Side-chain swaps in a minibinder for a halobacterial PRC-barrel protein

The binder covers a largely acidic surface of a PRC-barrel domain containing protein from Halobacteria. A helical stretch and nearby strands supply the carboxylates, and among them lies a small hydrophobic patch of valine, alanine and isoleucine.

The target sequence, possibly one domain of the full protein, is: MPELTEDDVANAVVDGEGNRIGIVADVEDGTAYVDPADDLAGPLKTKLDWGADTKDTYPLRNDAIADVTDDEVRLRDEYVGH

The 84-residue starting binder, our first working design, is: QPNFNLPAMPIARIVNIVLVRIAQIEWNPSVEREHEKLIKEIIDYVKSRSKKEKEEFKKIALKYIEKYKEKIKERFKEYLKELN

A model of the two together, with the target as the first chain:
């Protein structure tokens, strides 16, 4: 499981189908904090446990990540918005 | 219009806010006006800080932007020039 670093800040977060669902806004202790896209689908928010109200960013569980490339943090196939 | 408490933030996090906004402009130019306004407010805040804090901001920003696309690096560097 790849550990995230400050090098991943500003990279896209993409769902299991390759759709952008947010941007890495910060990384602390190997955890990405994601600024979600405005139109993020409700089912995907639920799968990610991002139901909270007023937060600007949400922690991305490392177990949701399939791959980390130079440009993207890609979620596992089951994380899709349908 | 994010509400940031900049004085309470580590300088590295302030750099990240600017970097993220620059990346968002590159992805979606239609938000440029809004994000650029926020960036300028942050840069004005940094300009008001001590020489040590300004130098730390520049050092961290120059280190962080090395791996990004040229347009992102160029845009961030333009803002850094204001901190002389």
């Amino acid at each position: 499981m790849p550990e995230l670093t400050e090098d991943d800040v500003a990279n896209a977060v993409v769902d299991g189908e390759g759709n952008r669902i947010g941007i890495v806004a910060d990384v602390e202790d190997g955890t990405a904090y994601v600024d979600p896209a405005d139109d993020l689908a409700g089912p995907l928010k639920t799968k990610l446990d991002w139901g909270a109200d007023t937060k600007d960013t949400y922690p991305l569980r490392n177990d949701a990540i399939a791959d980390v490339t130079d440009d993207e943090v890609r979620l596992r196939d089951e994380y899709v918005g349908h | 219009q994010p509400n940031f408490n900049l004085p309470a933030m580590p300088i590295a996090r302030i750099v990240n806010i600017v970097l993220v906004r620059i990346a968002q402009i590159e992805w979606n130019p239609s938000v440029e006006r809004e994000h650029e306004k926020l960036i300028k407010e942050i840069i004005d805040y940094v300009k008001s800080r001590s020489k040590k804090e300004k130098e730390e901001f520049k050092k961290i920003a120059l280190k962080y932007i090395e791996k990004y696309k040229e347009k992102i690096k160029e845009r961030f560097k333009e803002y850094l020039k204001e901190l002389n």

The binder meets this surface with helix 1, helped by Tyr64 on helix 3 and by Lys67 and Tyr68 in the following loop. All structures and outcomes here are computed predictions, and none has been checked by experiment.

1. Swapping arginine 13 to aspartate and serine 48 to asparagine leaves the predicted hold on the target far looser than the working design's. Arg13, on helix 1, grazes target Asp26, while Ser48, on helix 2, has no lasting contact. The variant cannot be placed reliably. Repulsion between the new aspartate and Asp26 is plausible, though neither swap is tested alone.

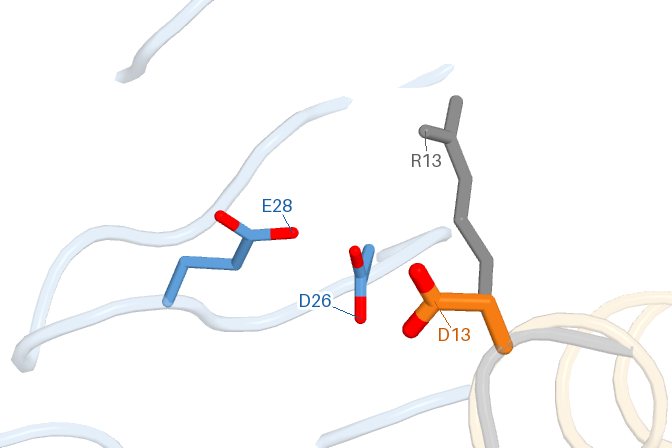
Arginine 13 (gray) to aspartate (orange), overlaid on the earlier pose, with target Asp26 and Glu28 (blue). The close-ups each come from a single predicted structure, whose polar contacts are dashed; only those that persist from model to model count as bonds in the text.

2. Per the model, changing valine 20 to glutamate, alanine 23 to methionine and lysine 67 to arginine probably lowers affinity. On helix 1, Val20 rests on target Ala10, Ile23 and Ala25, with Ala23 at the patch's edge. Lys67 hydrogen-bonds to the backbone of target Asp7. No dependable pose emerges; a carboxylate on the hydrophobic patch looks costly, but any of the swaps could contribute.

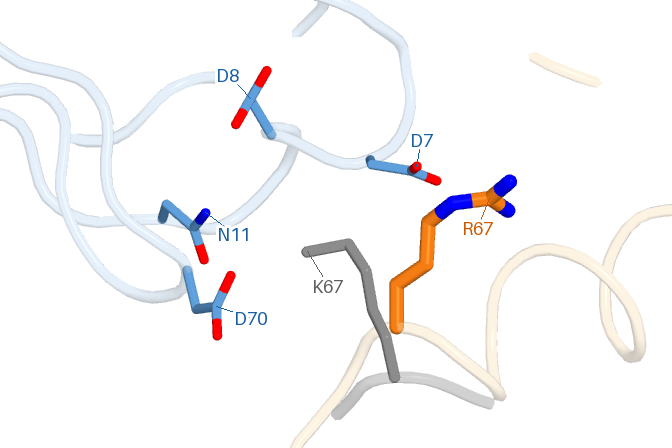
Lysine 67 to arginine on the earlier pose, with target Asp7, Asp8, Asn11 and Asp70.

3. Leucine 19 to glutamate, arginine 21 to asparagine and tyrosine 64 to methionine together compute as far worse than the working design. On helix 1, Leu19 covers target Ala10 and Arg21 forms a salt bridge with target Asp35; Tyr64 lies against target Glu6. The new contacts are uncertain, but adding an acid while removing a base presumably suits this surface poorly.

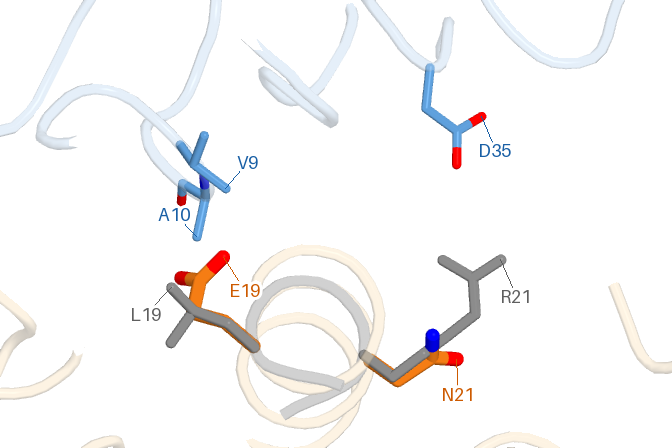
Leucine 19 to glutamate and arginine 21 to asparagine on the earlier pose, with target Val9, Ala10 and Asp35.

4. In the lysine 67 to leucine variant, predicted recognition is far poorer than in the working design. The loop lysine lies along target Asp7 and hydrogen-bonds to its backbone. Leucine's side chain has neither a donor nor a charge, which may be why the model finds no convincing placement.

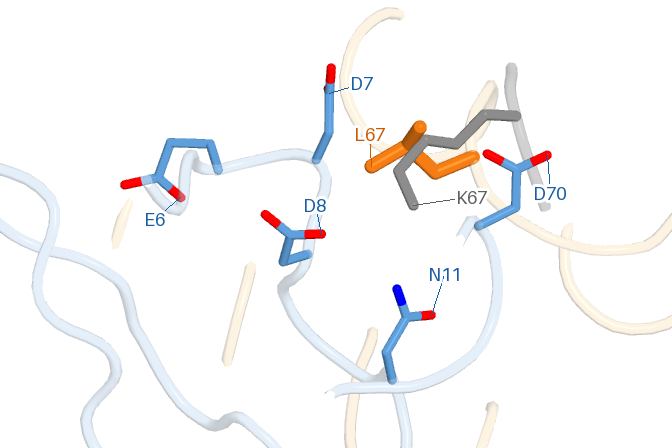
Lysine 67 to leucine on the earlier pose, with target Glu6, Asp7 and Asp8.

5. Swapping asparagine 16 to phenylalanine loosens the modelled hold relative to the working design. From helix 1, Asn16 hydrogen-bonds to target Glu6 and Asp26 while touching Val9. The variant's pose is unresolved, but a phenyl ring cannot make those bonds and is probably unwelcome between carboxylates.

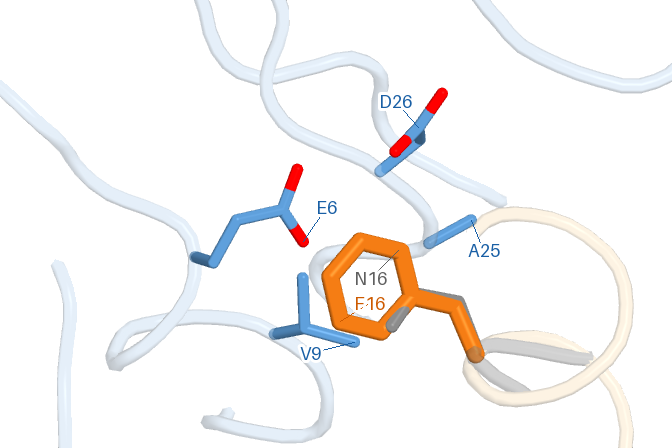
Asparagine 16 to phenylalanine on the earlier pose, with target Glu6, Val9, Ala25 and Asp26.

6. According to the model, arginine 21 to leucine, tyrosine 64 to glutamate and lysine 67 to tyrosine probably lower affinity sharply. They remove the side chains that bond to target Asp35 and the Asp7 backbone, and put an acid where tyrosine met target Glu6. Without a trustworthy pose, the shift toward negative charge is only a likely explanation.

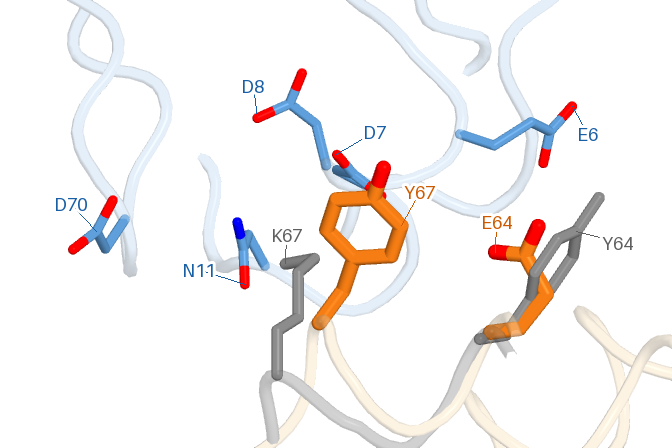
Lysine 67 to tyrosine and tyrosine 64 to glutamate on the earlier pose, with target Glu6, Asp7 and Asp8.

7. Tyrosine 64 to arginine, set against the working design, is predicted to be better. Tyrosine simply leans on target Glu6, whereas arginine keeps that packing and adds a salt bridge. A long side chain with a positive tip seems well matched to this glutamate. The swap is carried forward.

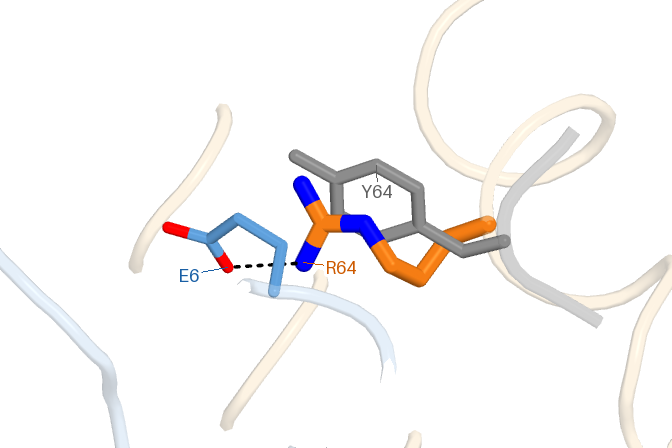
Tyrosine 64 to arginine, with target Glu6.

8. With tryptophan 27 to lysine and arginine 64 to tyrosine, computed recognition is far poorer than in the new working design. Trp27, on helix 1, spreads over target Ala10, Asn11, Ala12, Arg20 and Ile23. The variant gives up both that broad ring and the salt bridge to target Glu6, and has no reliable pose.

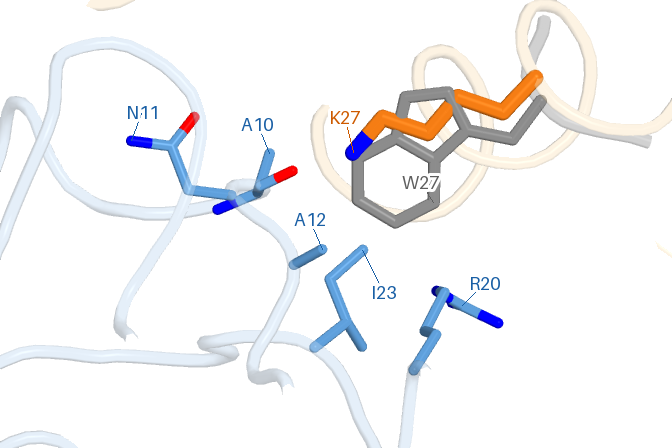
Tryptophan 27 to lysine on the earlier pose, with target Ala10, Asn11, Ala12, Arg20 and Ile23.

9. Swapping asparagine 16 to leucine and arginine 64 to histidine leaves the expected hold far looser. Both original residues engage target Glu6, and Asn16 also reaches target Asp26. Leucine's side chain cannot hydrogen-bond and histidine is mostly neutral, so Glu6 probably loses both polar partners, although the variant's placement is too uncertain to confirm this.

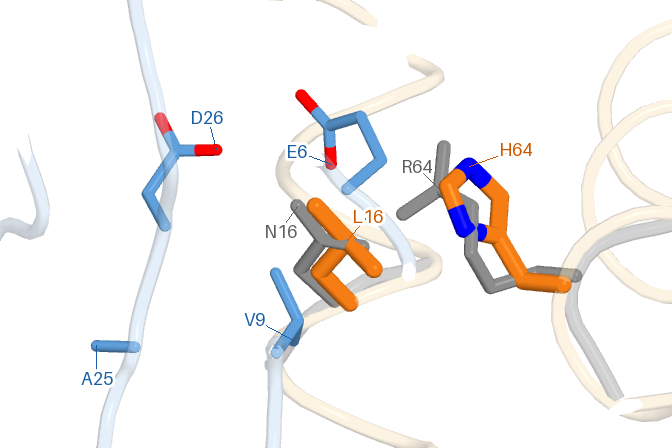
Asparagine 16 to leucine and arginine 64 to histidine on the earlier pose, with target Glu6, Val9 and Asp26.

10. Per the model, tryptophan 27 to lysine alone probably lowers affinity a great deal. Even with binder Arg64 retained, no credible pose remains, so this swap could by itself account for round 8. A thin, charged chain presumably cannot replace the indole over target Ala10 and Ile23, especially beside the target's positive Arg20.

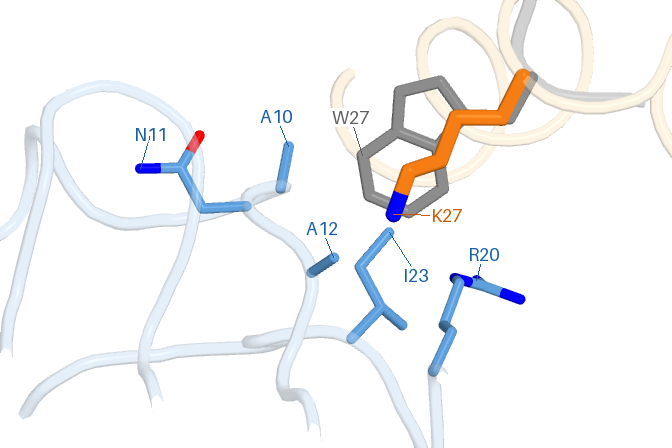
Tryptophan 27 to lysine overlaid on the earlier pose, with target Ala10, Arg20 and Ile23.

11. Asparagine 16 to methionine computes as worse than the working design. Methionine is flexible and might suit target Val9, but it cannot reproduce the amide's hydrogen bonds to target Glu6 and Asp26. Its pose is undetermined. Taken with phenylalanine and leucine, it suggests that the missing polarity matters more than shape.

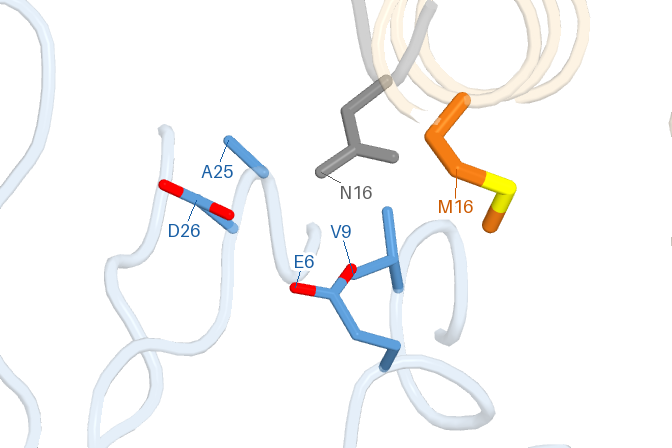
Asparagine 16 to methionine, with target Glu6, Val9, Ala25 and Asp26.

12. In the variant combining alanine 23 to serine, glutamine 24 to tyrosine and tyrosine 68 to lysine, predicted recognition is greatly improved over the working design. Ser23, like alanine, only brushes target Ala10 and Ile23. Its helix neighbour Tyr24 keeps glutamine's contact with target Ile23 and adds a hydrogen bond to Asp35. Lys68 preserves the bonds to the target backbone at Asp7 and Val9 and adds one to Asn11. Binder Lys67 also gains a salt bridge with target Asp7, while binder Arg13, Asn16 and Trp27 lose links to target Asp26, Glu6 and Asn11, respectively. The credit cannot be divided, and all three swaps are kept.

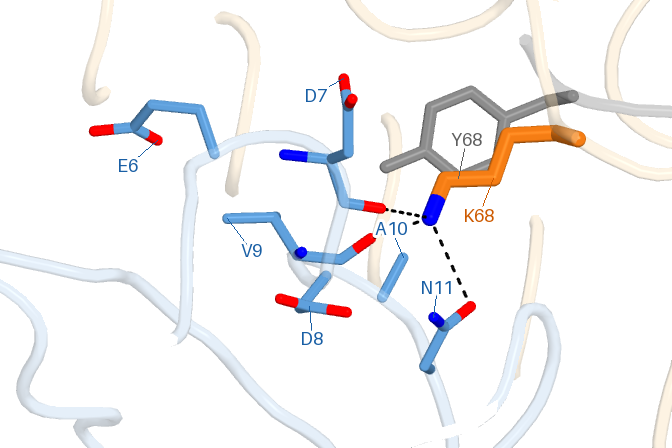
Tyrosine 68 to lysine, with target Asp7, Val9 and Asn11.

13. Swapping tryptophan 27 to phenylalanine and lysine 69 to proline leaves the modelled hold looser than in this working design. Phenylalanine still covers target Arg20 and Ile23 and adds Ala12, and binder Ser23 gains a bond to the target's Ala10 backbone. Proline loses only a glancing contact with target Asp71. These contacts do not explain the decline; proline might distort the binder's loop.

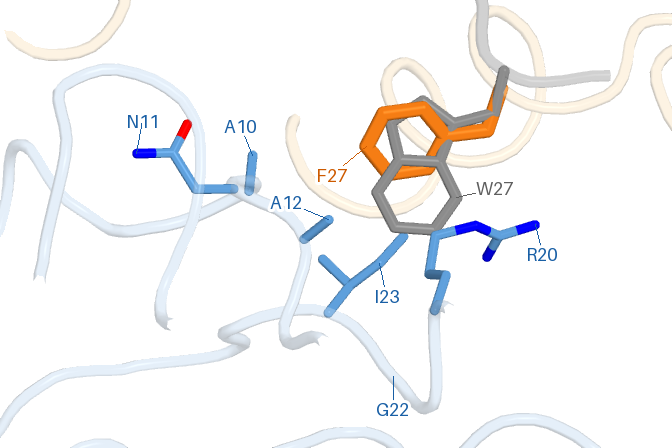
Tryptophan 27 to phenylalanine, with target Ala12, Arg20 and Ile23.

14. In the model, leucine 19 to threonine with lysine 68 to threonine probably reduces affinity. Thr19 scarcely reaches target Ala10, and Thr68 loses the bonds to target Asp7, Val9 and Asn11. Binder Val20 shifts from target Ala10 to Asp35, and binder Arg64 stops packing against Glu6. Binder Asn16 and Tyr24 gain bonds to the target backbone, apparently without compensating. Either threonine may be too short.

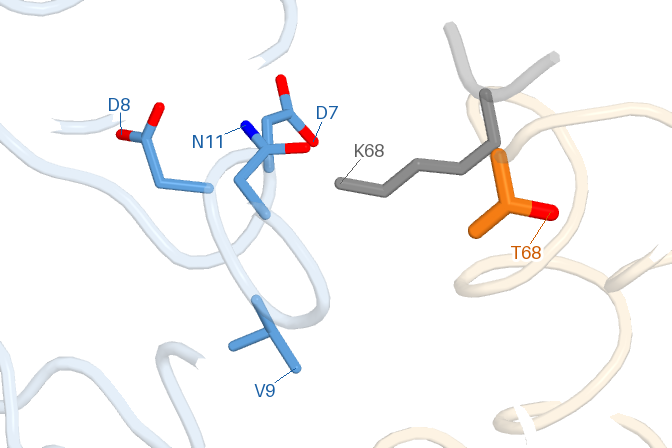
Lysine 68 to threonine, with target Asp7, Asp8, Val9 and Asn11.

15. Arginine 64 to asparagine is predicted to be worse than the working design. Both the packing and the salt bridge with target Glu6 disappear, and binder Asn16 trades its bond to target Asp26 for one to Glu6. As in round 7, reach and positive charge appear useful here.

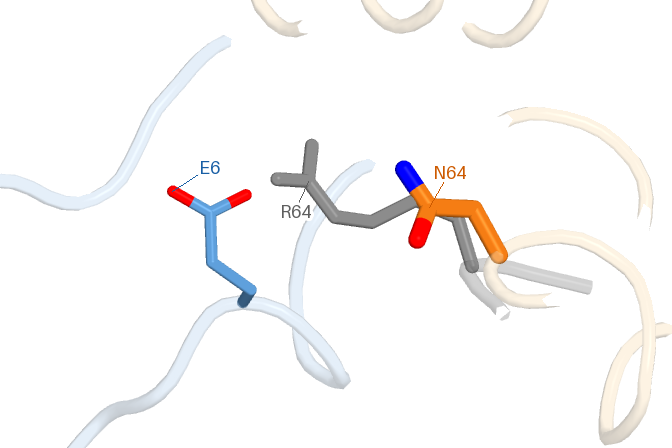
Arginine 64 to asparagine, with target Glu6.

16. With alanine 12 to arginine and tyrosine 24 to glutamine, computed recognition improves on the working design. The binder's Ala12, on helix 1, has no stable partner, but arginine forms salt bridges with target Glu6, Asp26 and Glu28. Gln24 only skims target Ile23 and Asp35, giving up tyrosine's hydrogen bond, and binder Arg21 loses its bridge to Asp35. Meanwhile binder Arg13 and Asn16 regain their links to target Asp26 and Glu6, and Ser23 bonds to the target's Ala10 backbone. The new charge network plausibly outweighs the losses, though neither swap is isolated. Both are carried forward.

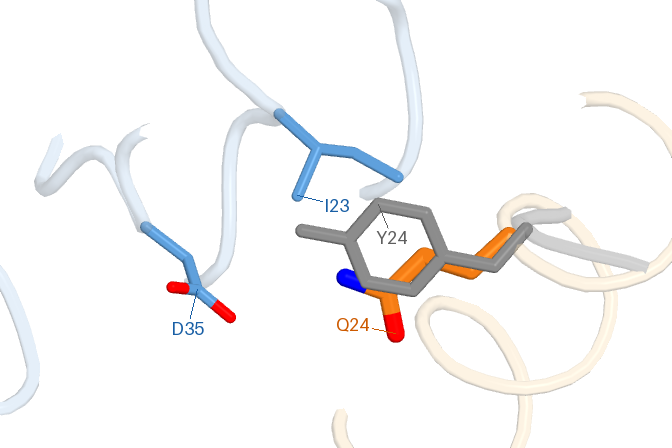
Tyrosine 24 to glutamine, with target Ile23 and Asp35.

17. Swapping tryptophan 27 to lysine and arginine 64 to lysine loosens the predicted hold. Lys27 rests on target Arg20, as tryptophan does in the working design. Lys64 forms a salt bridge with target Glu6, where arginine now only packs, and binder Arg12 gains packing there too. The contacts leave the decline unexplained, though round 10 casts suspicion on Lys27.

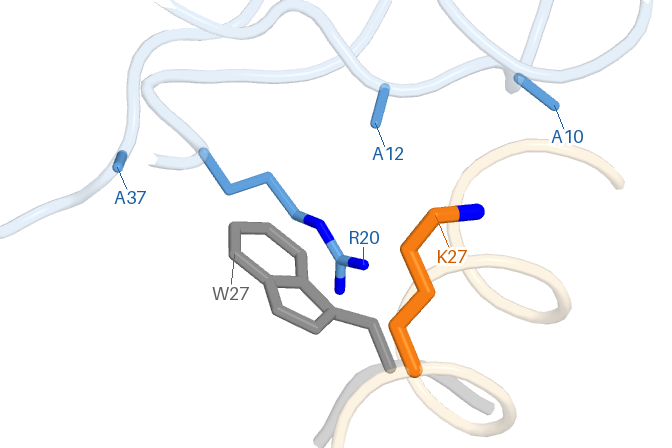
Tryptophan 27 to lysine, with target Ala10, Ala12, Arg20 and Ala37.

18. Per the model, lysine 51 to proline probably leaves affinity about the same. Neither residue at this helix 3 position makes lasting contact with the target, which fits the result. The working design keeps its lysine.

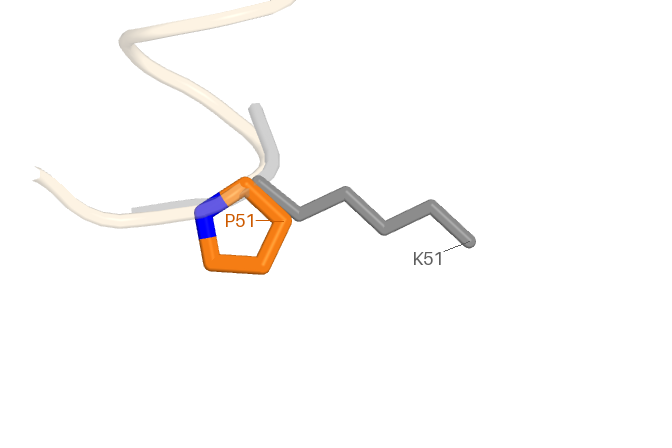
Lysine 51 to proline, with no target residue near enough to draw.

19. Arginine 12 to histidine, asparagine 16 to aspartate and lysine 68 to arginine compute as far worse than the working design. His12 touches and hydrogen-bonds to target Glu6, but arginine's salt bridges are gone. Asp16 puts negative charge beside target Glu6 and Asp26, where asparagine donated hydrogen bonds. Arg68 keeps lysine's bonds, so the other two swaps are likelier causes. Binder Ser23 also releases target Ala10 and Lys67 loses its bridge to target Asp7, although Gln24 gains a bond to target Asp35.

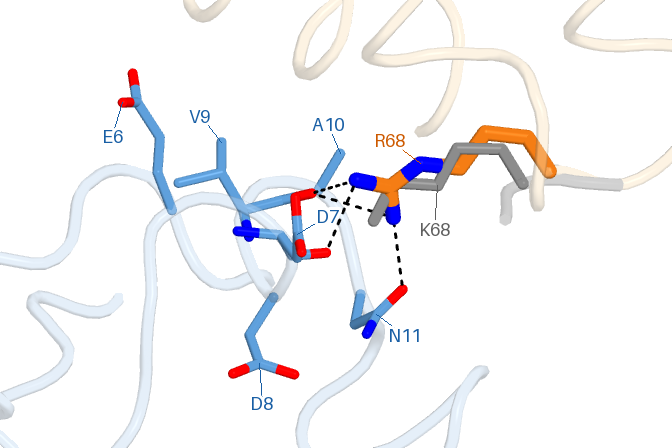
Lysine 68 to arginine, with target Asp7, Val9 and Asn11.

The best design of the series comes from round 16 and is predicted to bind far better than the start. Its net swaps are alanine 12 to arginine, alanine 23 to serine, tyrosine 64 to arginine and tyrosine 68 to lysine.

Its sequence is: QPNFNLPAMPIRRIVNIVLVRISQIEWNPSVEREHEKLIKEIIDYVKSRSKKEKEEFKKIALKRIEKKKEKIKERFKEYLKELN

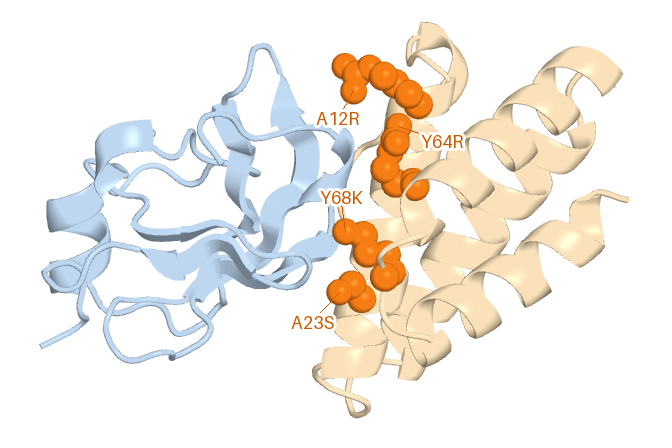
The final complex, with the target pale blue, the binder pale orange and side chains that differ from the start as orange spheres.

The predictions favor long, positive side chains and hydrogen-bond donors facing the target's acids. Around target Glu6, Asp26 and Glu28, that means arginine at binder positions 12, 13 and 64, with a neutral amide at 16. In the binder's loop, Lys67 pairs with target Asp7, and position 68 suits a donor long enough to reach the target's Asp7 and Val9 backbone and Asn11.

Over the hydrophobic patch, they favor nonpolar Leu19 and Val20 on the binder, with Ser23 bonding to the target backbone and Trp27 against target Arg20. Bonds to target Asp35 seem negotiable. Single swaps argue against hydrophobic residues at binder position 16, lysine at 27, asparagine at 64 and leucine at 67. Combined swaps also suggest avoiding new acids on the binding face, since every variant carrying one is predicted to bind more weakly.